# Side-chain swaps in an antibody against a DUF1653 protein

The starting design is an antibody Fv that sits against strands and neighboring loops of a DUF1653 domain-containing protein from Bacillaceae.

Target: MDNKKVKIYRYYKGGIYLVTGKGKQTGTNEEMVIYEDAKGNTWIEPQSTFMADIEVCGVKVPRFEHLGNFYKSN

Starting design: VH: QVQLVQSGAEVKKPGASVKVSCKAFGYTFDGDIIHWVRQAPGQGLEWVGWIWFKIGVINYAQKFQGRVTMTRDTSISTAYMELSRLRSDDTAVYYCARSPGDSSKSGQLDYWGQGTMVTVSS VL: DIQMTQSPSSVSASVGDRVTIACRASQSIRSYLNWYQQRPGKAPQLLIYAASKLQSGVPSRFSGSGSGTDFTLTINSLQPEDFATYYCQQSRRLPLTFGGGTKLEIK

Predicted structure:
Amino acid sequence: MDNKKVKIYRYYKGGIYLVTGKGKQTGTNEEMVIYEDAKGNTWIEPQSTFMADIEVCGVKVPRFEHLGNFYKSN
Amino acid sequence: QVQLVQSGAEVKKPGASVKVSCKAFGYTFDGDIIHWVRQAPGQGLEWVGWIWFKIGVINYAQKFQGRVTMTRDTSISTAYMELSRLRSDDTAVYYCARSPGDSSKSGQLDYWGQGTMVTVSS
Amino acid sequence: DIQMTQSPSSVSASVGDRVTIACRASQSIRSYLNWYQQRPGKAPQLLIYAASKLQSGVPSRFSGSGSGTDFTLTINSLQPEDFATYYCQQSRRLPLTFGGGTKLEIK
Repeated sequence: MDNKKVKIYRYYKGGIYLVTGKGKQTGTNEEMVIYEDAKGNTWIEPQSTFMADIEVCGVKVPRFEHLGNFYKSN
Repeated sequence: QVQLVQSGAEVKKPGASVKVSCKAFGYTFDGDIIHWVRQAPGQGLEWVGWIWFKIGVINYAQKFQGRVTMTRDTSISTAYMELSRLRSDDTAVYYCARSPGDSSKSGQLDYWGQGTMVTVSS
Repeated sequence: DIQMTQSPSSVSASVGDRVTIACRASQSIRSYLNWYQQRPGKAPQLLIYAASKLQSGVPSRFSGSGSGTDFTLTINSLQPEDFATYYCQQSRRLPLTFGGGTKLEIK
């Protein structure tokens, strides 16, 4: 198997994303999630926001819902 | 206008390997997710796995783990599935199908290749 | 893994009939449910996505409903080209899983 498993999430508005890492924002020390879309763009946002629930039509759903763990191929 | 064209039928003996190709015409895959789905004669559909065409993220159904390899060549908009250590119950039509990776709400398979018959017999 | 159960496994019907096909998930898939049509000797084709949304180019006599675990595909006023096998498929969790299929035959 490859070294590190990576996690795949579905955004509540659609689209799937690969979490590639975590880090702290300089200055604030806020925990950040680093993730990639299917086109290879890199995105960064606070872990608290990434892991949050949101309300859609009166129902709480995760902003990013975990789909499973994957491996990156060359 | 979009077409997924797969390589031709294959006849294999048990223990051999097969590699099926899936090429996009009328567009390039880019941010698409390419799925492989098989169908044994007279049977239903079975998901084999996927590859994110641009960045190479893979996931295989557990029953194929260790025997399947999915790859792609981005320069020619072609995805590949290789299945090794073939046995008779691998006889099936193998389909490639795509889902959009960045705009899809439900992971639907909206374009399908024509299928590739793989026959495994002694 | 999420098991998808379709019923009936086959149905005989006449042109002009209304047919319903049921699909049940072993756990909630919310609305991550797709329907496919497969004509004999052909690849499957997407009919319905997100439980109820009609794919472009699909006739309005096809409709889907349901959420959670119980879903229905309805075909109003069957046409000769509708005699095929129909599959549901969930996309909430990996691995993606399909129902066993419903074969719709001409009476």

Binder residues are marked HC (heavy chain) or LC (light chain) and numbered sequentially along each chain. CDR-H2 lies across target Ile8, Ile16, Leu18 and Phe70, CDR-H3 reaches target Ile16 and Lys39, and the LC meets target Arg10 and Glu65.

All structures and outcomes here are computed predictions, untested by experiment. Each mutant is built on, and compared with, the best design so far, called the template.

## 1. HC I55H

HC Ile55, in CDR-H2, rests against target Glu36. How does I55H change affinity for the target?

It is predicted to raise it, and this mutant becomes the template. Histidine still touches target Glu36, reaches Leu18 and hydrogen-bonds to the Asp37 backbone. A ring that can both pack and hydrogen-bond probably suits this partly polar patch.

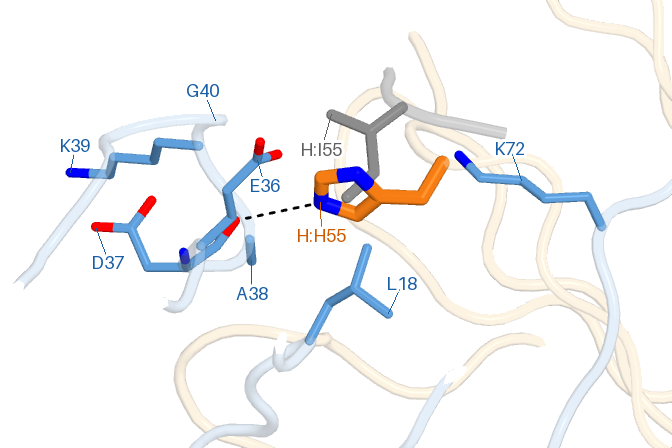
HC I55H near target Leu18, Glu36 and Asp37, with the old side chain gray, the new one orange and target residues blue. The close-ups each come from a single predicted structure, whose polar contacts are dashed; the text follows the consensus of the predictions, so the two can differ.

## 2. HC I58L

In CDR-H2, HC Ile58 pairs backbones with target Tyr71 and leans on Tyr71 and Ser73. For binding, is I58L one to keep or toss?

Either: predicted binding is about the same, so the template stays. Leucine loses the packing against target Tyr71 but retains the backbone hydrogen bond, which may matter more.

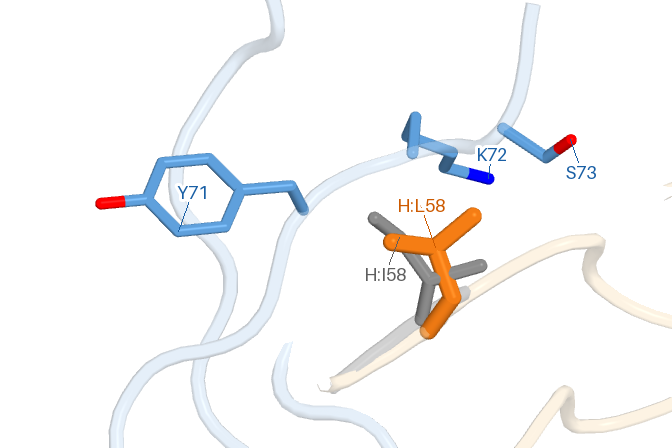
HC I58L beside target Tyr71, Lys72 and Ser73.

## 3. HC W52I and K54R

Also in CDR-H2, HC Trp52 covers target Ile8, Ile16, Tyr17, Leu18 and Ala38, while HC Lys54 touches target Lys39 and Gly40. Is binding gained or reduced with W52I and K54R together?

Gained, by a large predicted margin, and both swaps enter the template. HC Ile52 touches target Ile8, and HC Arg54 hydrogen-bonds to the target Lys39 backbone. HC His55 shifts its hydrogen bond to target Glu36, and HC Asp102 forms a salt bridge with target Lys39. The loop may settle better, but neither swap can be credited alone.

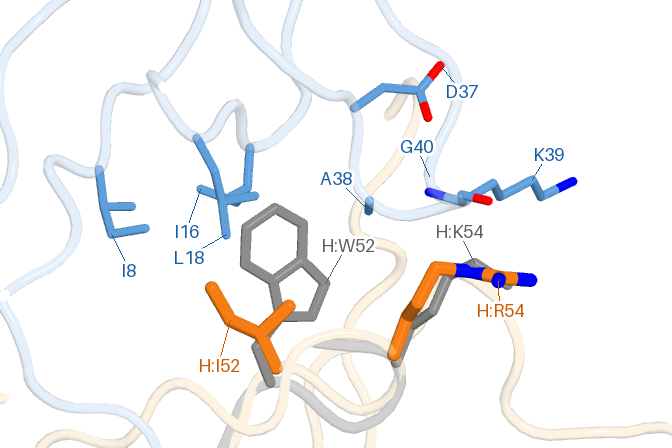
HC W52I and K54R near target Ile8, Ile16, Ala38 and Lys39.

## 4. LC Y32G

LC Tyr32, in CDR-L1, lies against target Arg10 and hydrogen-bonds to it. Does Y32G send binding up or down, or leave it flat?

Down, in the prediction, so tyrosine stays. Glycine makes no lasting contact, probably leaving the target's arginine without the support of an aromatic ring.

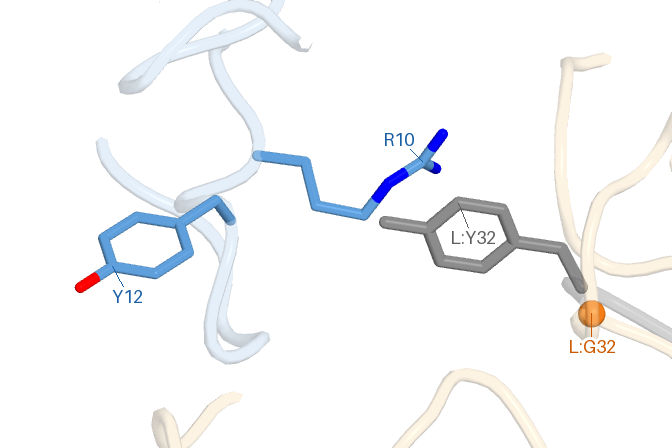
LC Y32G beside target Arg10 and Tyr12.

## 5. LC L94R

LC Leu94, in CDR-L3, sits against target Phe70. What does L94R do to affinity?

It is expected to lower it, and the template keeps leucine. Arginine still touches target Phe70 and adds a hydrogen bond to the Leu67 backbone, but LC Tyr32 loses its hydrogen bond to target Arg10. Placing a charge at this hydrophobic spot may cost more than the new bond returns.

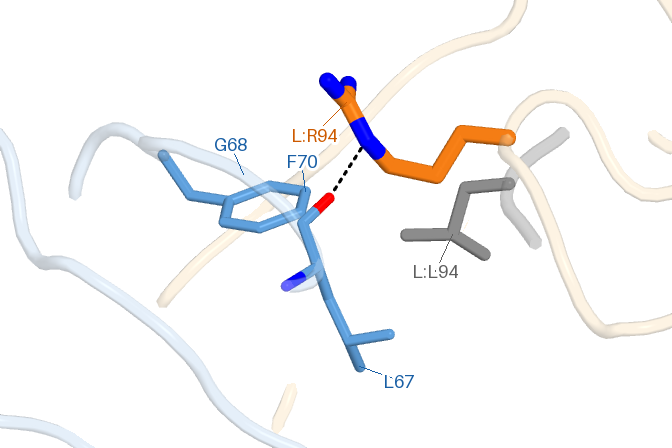
LC L94R near target Leu67 and Phe70.

## 6. HC N59S

HC Asn59, in CDR-H2, also touches target Phe70. Keep or toss N59S?

Either, since modelled binding hardly moves, and the template is unchanged. Serine maintains the contact, although HC Trp50 loses its own with target Phe70. Both small polar residues seem adequate here.

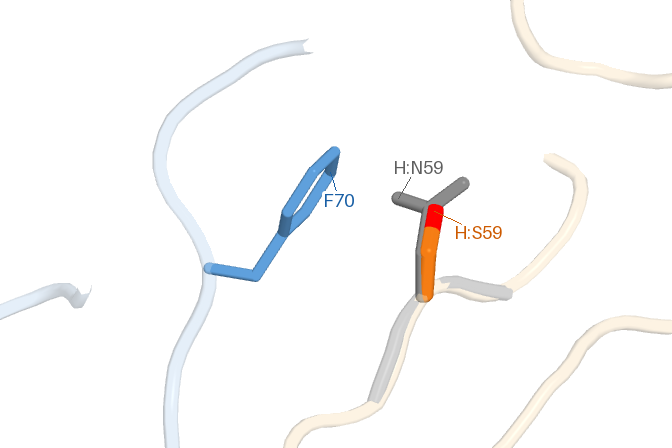
HC N59S beside target Phe70.

## 7. HC S103L and S104T

In CDR-H3, HC Ser103 grazes target Lys13, Gly14 and Gly15, and HC Ser104 pairs backbones with target Gly15. Is binding gained or reduced with S103L plus S104T?

Reduced, by prediction, so both serines stay. HC Leu103 makes a backbone hydrogen bond with target Gly14, while HC Thr104 loses the one with target Gly15. This shifted pairing may fit less well, though either swap could be responsible.

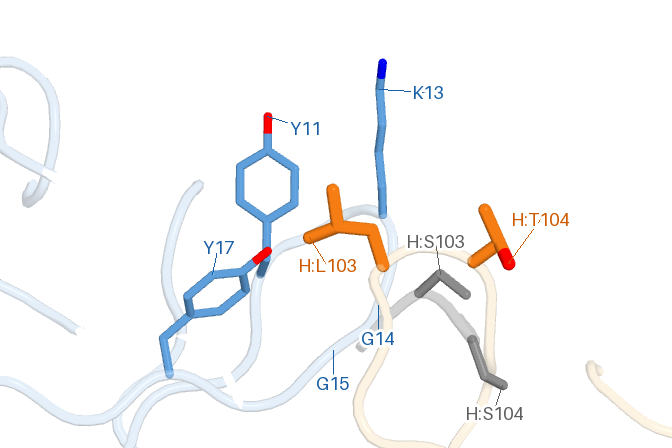
HC S103L and S104T near target Lys13, Gly14 and Gly15.

## 8. HC G31Y

HC Gly31, in CDR-H1, only brushes target Ala38 and Lys39. Up, down or flat: where does G31Y take binding?

Far down, as computed, and glycine is retained. Tyrosine presses on both target residues, but HC Ile52 loses target Ile8 and HC His55 loses target Ala38. The added bulk probably disturbs the seating of CDR-H2.

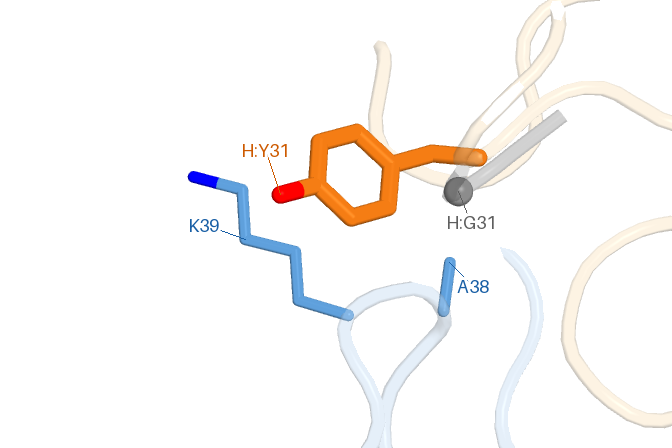
HC G31Y beside target Ala38 and Lys39.

## 9. HC H55I

HC His55 now touches target Leu18 and Ala38 and hydrogen-bonds to Glu36. How does returning to isoleucine with H55I change affinity?

Predicted affinity falls sharply, so histidine stays. Isoleucine holds only target Leu18, and HC Arg54 loses its bond to the target Lys39 backbone. As in the first mutant, hydrophobic packing alone seems a poor substitute for histidine's hydrogen bonding.

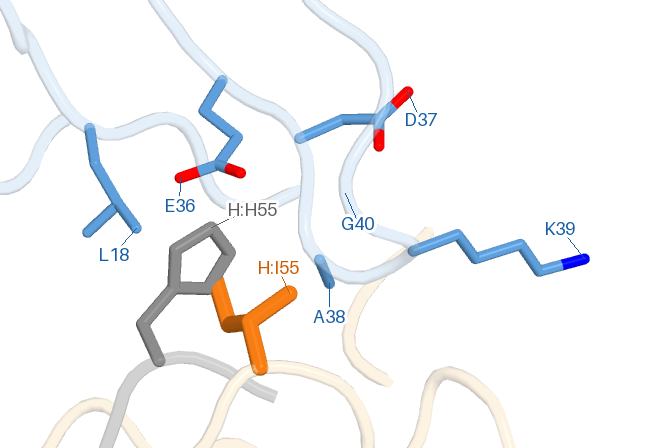
HC H55I near target Leu18, Glu36 and Ala38.

## 10. HC I58N and S104L

HC Ile58 packs along target Tyr71 and Ser73 and bonds to the Tyr71 backbone, while HC Ser104 pairs with target Gly15. Keep or toss I58N with S104L?

Toss, because modelled binding worsens. HC Asn58 hydrogen-bonds to target Ser73, and HC Leu104 merely skims target Lys13 and Gly14. Both backbone pairings disappear, a plausible cause that cannot be assigned to one swap.

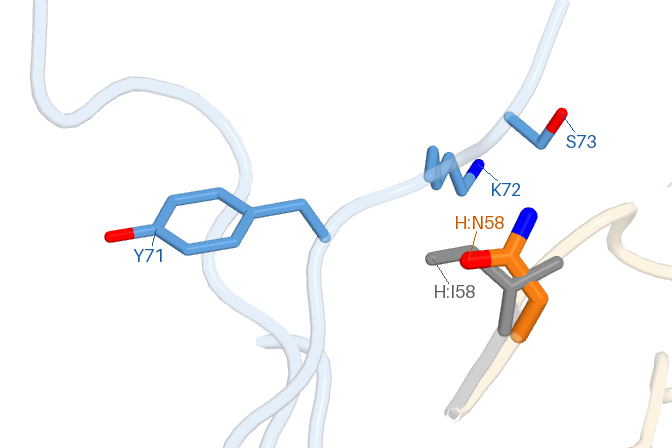
HC I58N beside target Tyr71, Lys72 and Ser73.

## 11. HC G56N and K105R

HC Gly56, in CDR-H2, pairs backbones with target Ser73, and HC Lys105, in CDR-H3, touches target Lys13. Is binding gained or reduced with G56N and K105R?

Neither: the prediction is about level, and the template stands. HC Asn56 keeps the pairing and adds packing and hydrogen bonding to target Ser73, while HC Arg105 only grazes target Lys13 and Gly14. The effects may cancel, or both may be small.

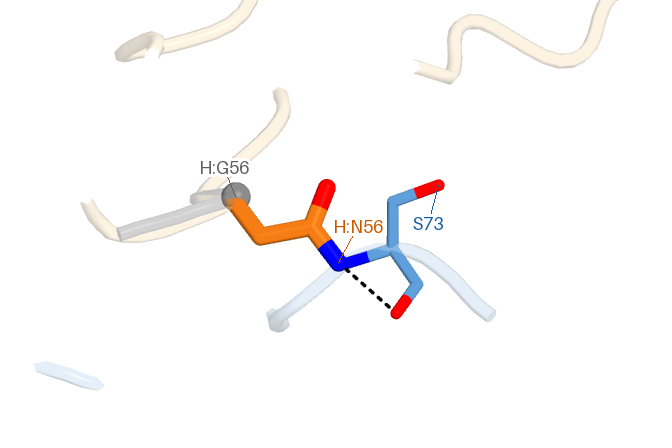
HC G56N beside target Ser73.

## 12. HC G101M

HC Gly101, in CDR-H3, shares a backbone hydrogen bond with target Ile16. Is binding up, down or flat with G101M?

Predicted binding is down, so glycine remains. Methionine preserves the bond and packs against target Ile16 and Ala38, but HC Ile33, Ile52 and His55 all lose packing contacts. It probably crowds its neighbors.

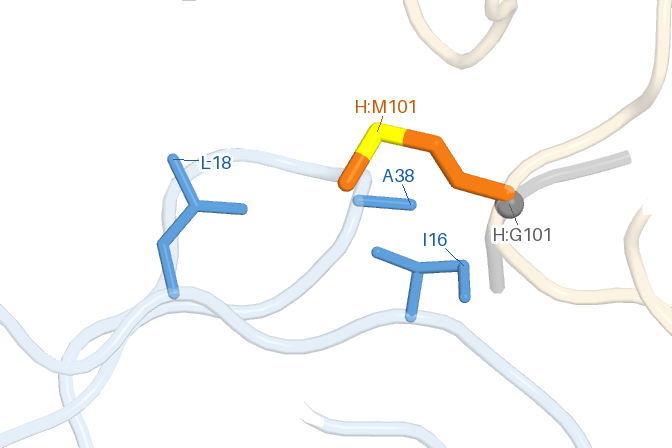
HC G101M near target Ile16, Leu18 and Ala38.

## 13. HC R54S

HC Arg54 lies along target Lys39 and hydrogen-bonds to its backbone. How does R54S affect affinity?

It is predicted to lower it greatly, and arginine stays. Serine still touches target Lys39 but bonds to the Ala38 backbone instead, while HC His55 loses target Glu36 and Ala38. The longer side chain may help hold this stretch of CDR-H2 in position.

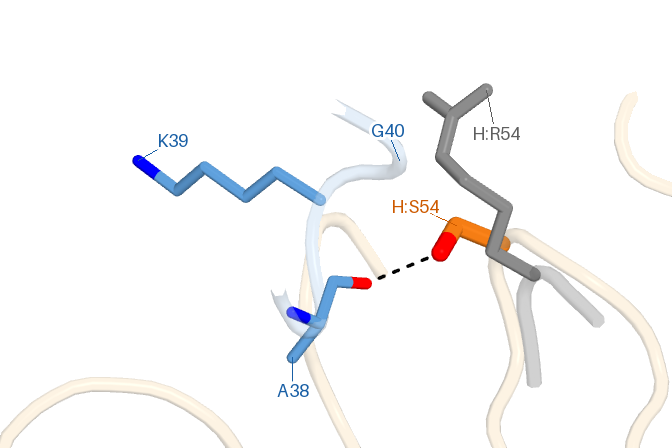
HC R54S beside target Ala38, Lys39 and Gly40.

## 14. HC G107L

HC Gly107, in CDR-H3, has no consistent contact with the target. Keep or toss G107L?

Keep: computed binding improves, making this the template. Leucine only brushes target Arg10 and Ile16, so its own contacts do not explain the gain. HC Lys105 now bonds to the target Lys13 backbone and HC Asp102 packs against target Lys39, suggesting a better-seated loop, although LC Tyr32 loses its hydrogen bond to target Arg10.

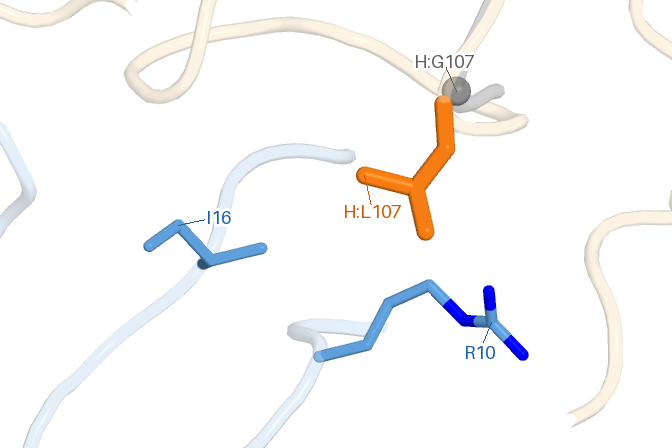
HC G107L near target Arg10 and Ile16.

## 15. HC K105W

In this template, HC Lys105 hydrogen-bonds to the backbone of target Lys13. Is binding gained or reduced with K105W?

Reduced, as modelled, so lysine stays. Tryptophan loses that bond and makes only glancing contact with target Tyr12, Lys13 and Gly14. A flexible, basic side chain probably suits this backbone better than a rigid ring.

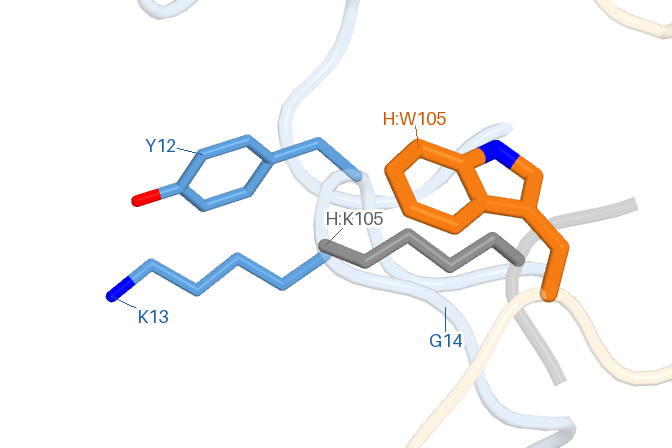
HC K105W beside target Tyr12, Lys13 and Gly14.

## What this target wants from a binder

The best design is mutant 14, which carries HC W52I, K54R, I55H and G107L and is predicted to bind far better than the start.

Final design: VH: QVQLVQSGAEVKKPGASVKVSCKAFGYTFDGDIIHWVRQAPGQGLEWVGWIIFRHGVINYAQKFQGRVTMTRDTSISTAYMELSRLRSDDTAVYYCARSPGDSSKSLQLDYWGQGTMVTVSS VL: DIQMTQSPSSVSASVGDRVTIACRASQSIRSYLNWYQQRPGKAPQLLIYAASKLQSGVPSRFSGSGSGTDFTLTINSLQPEDFATYYCQQSRRLPLTFGGGTKLEIK

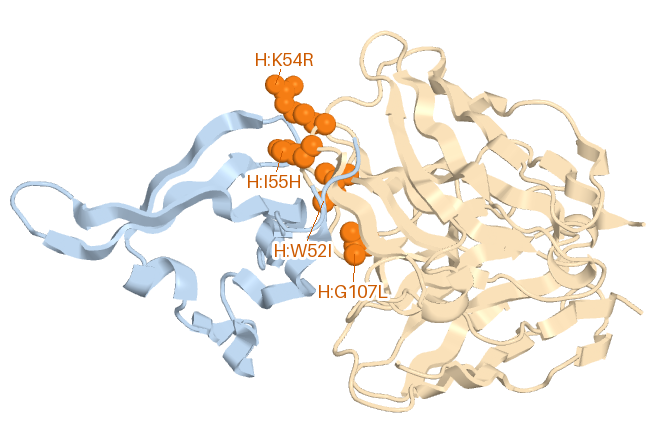
The final complex, with the target pale blue, the binder pale orange and side chains that differ from the start as orange spheres.

The predictions favor a CDR-H2 that combines hydrophobic packing with well-placed hydrogen bonds. HC Trp50, Ile52 and Val57 cover the patch around target Ile8, Ile16 and Phe70. Beside it, histidine at HC 55 bonds to target Glu36 and arginine at HC 54 reaches the target Lys39 backbone. HC 58 accepts isoleucine or leucine, and HC 59 asparagine or serine.

In CDR-H3, they favor backbone pairing with target Gly15 and Ile16, a flexible basic residue at HC 105 and leucine at HC 107. On the LC, they favor aromatic Tyr32 against target Arg10 and hydrophobic Leu94 against target Phe70.

They disfavor bulk at HC 31 and 101, a positive charge at LC 94 and swaps that break the backbone pairings. Extra contacts appear to be a poor trade when they unseat the neighboring residues.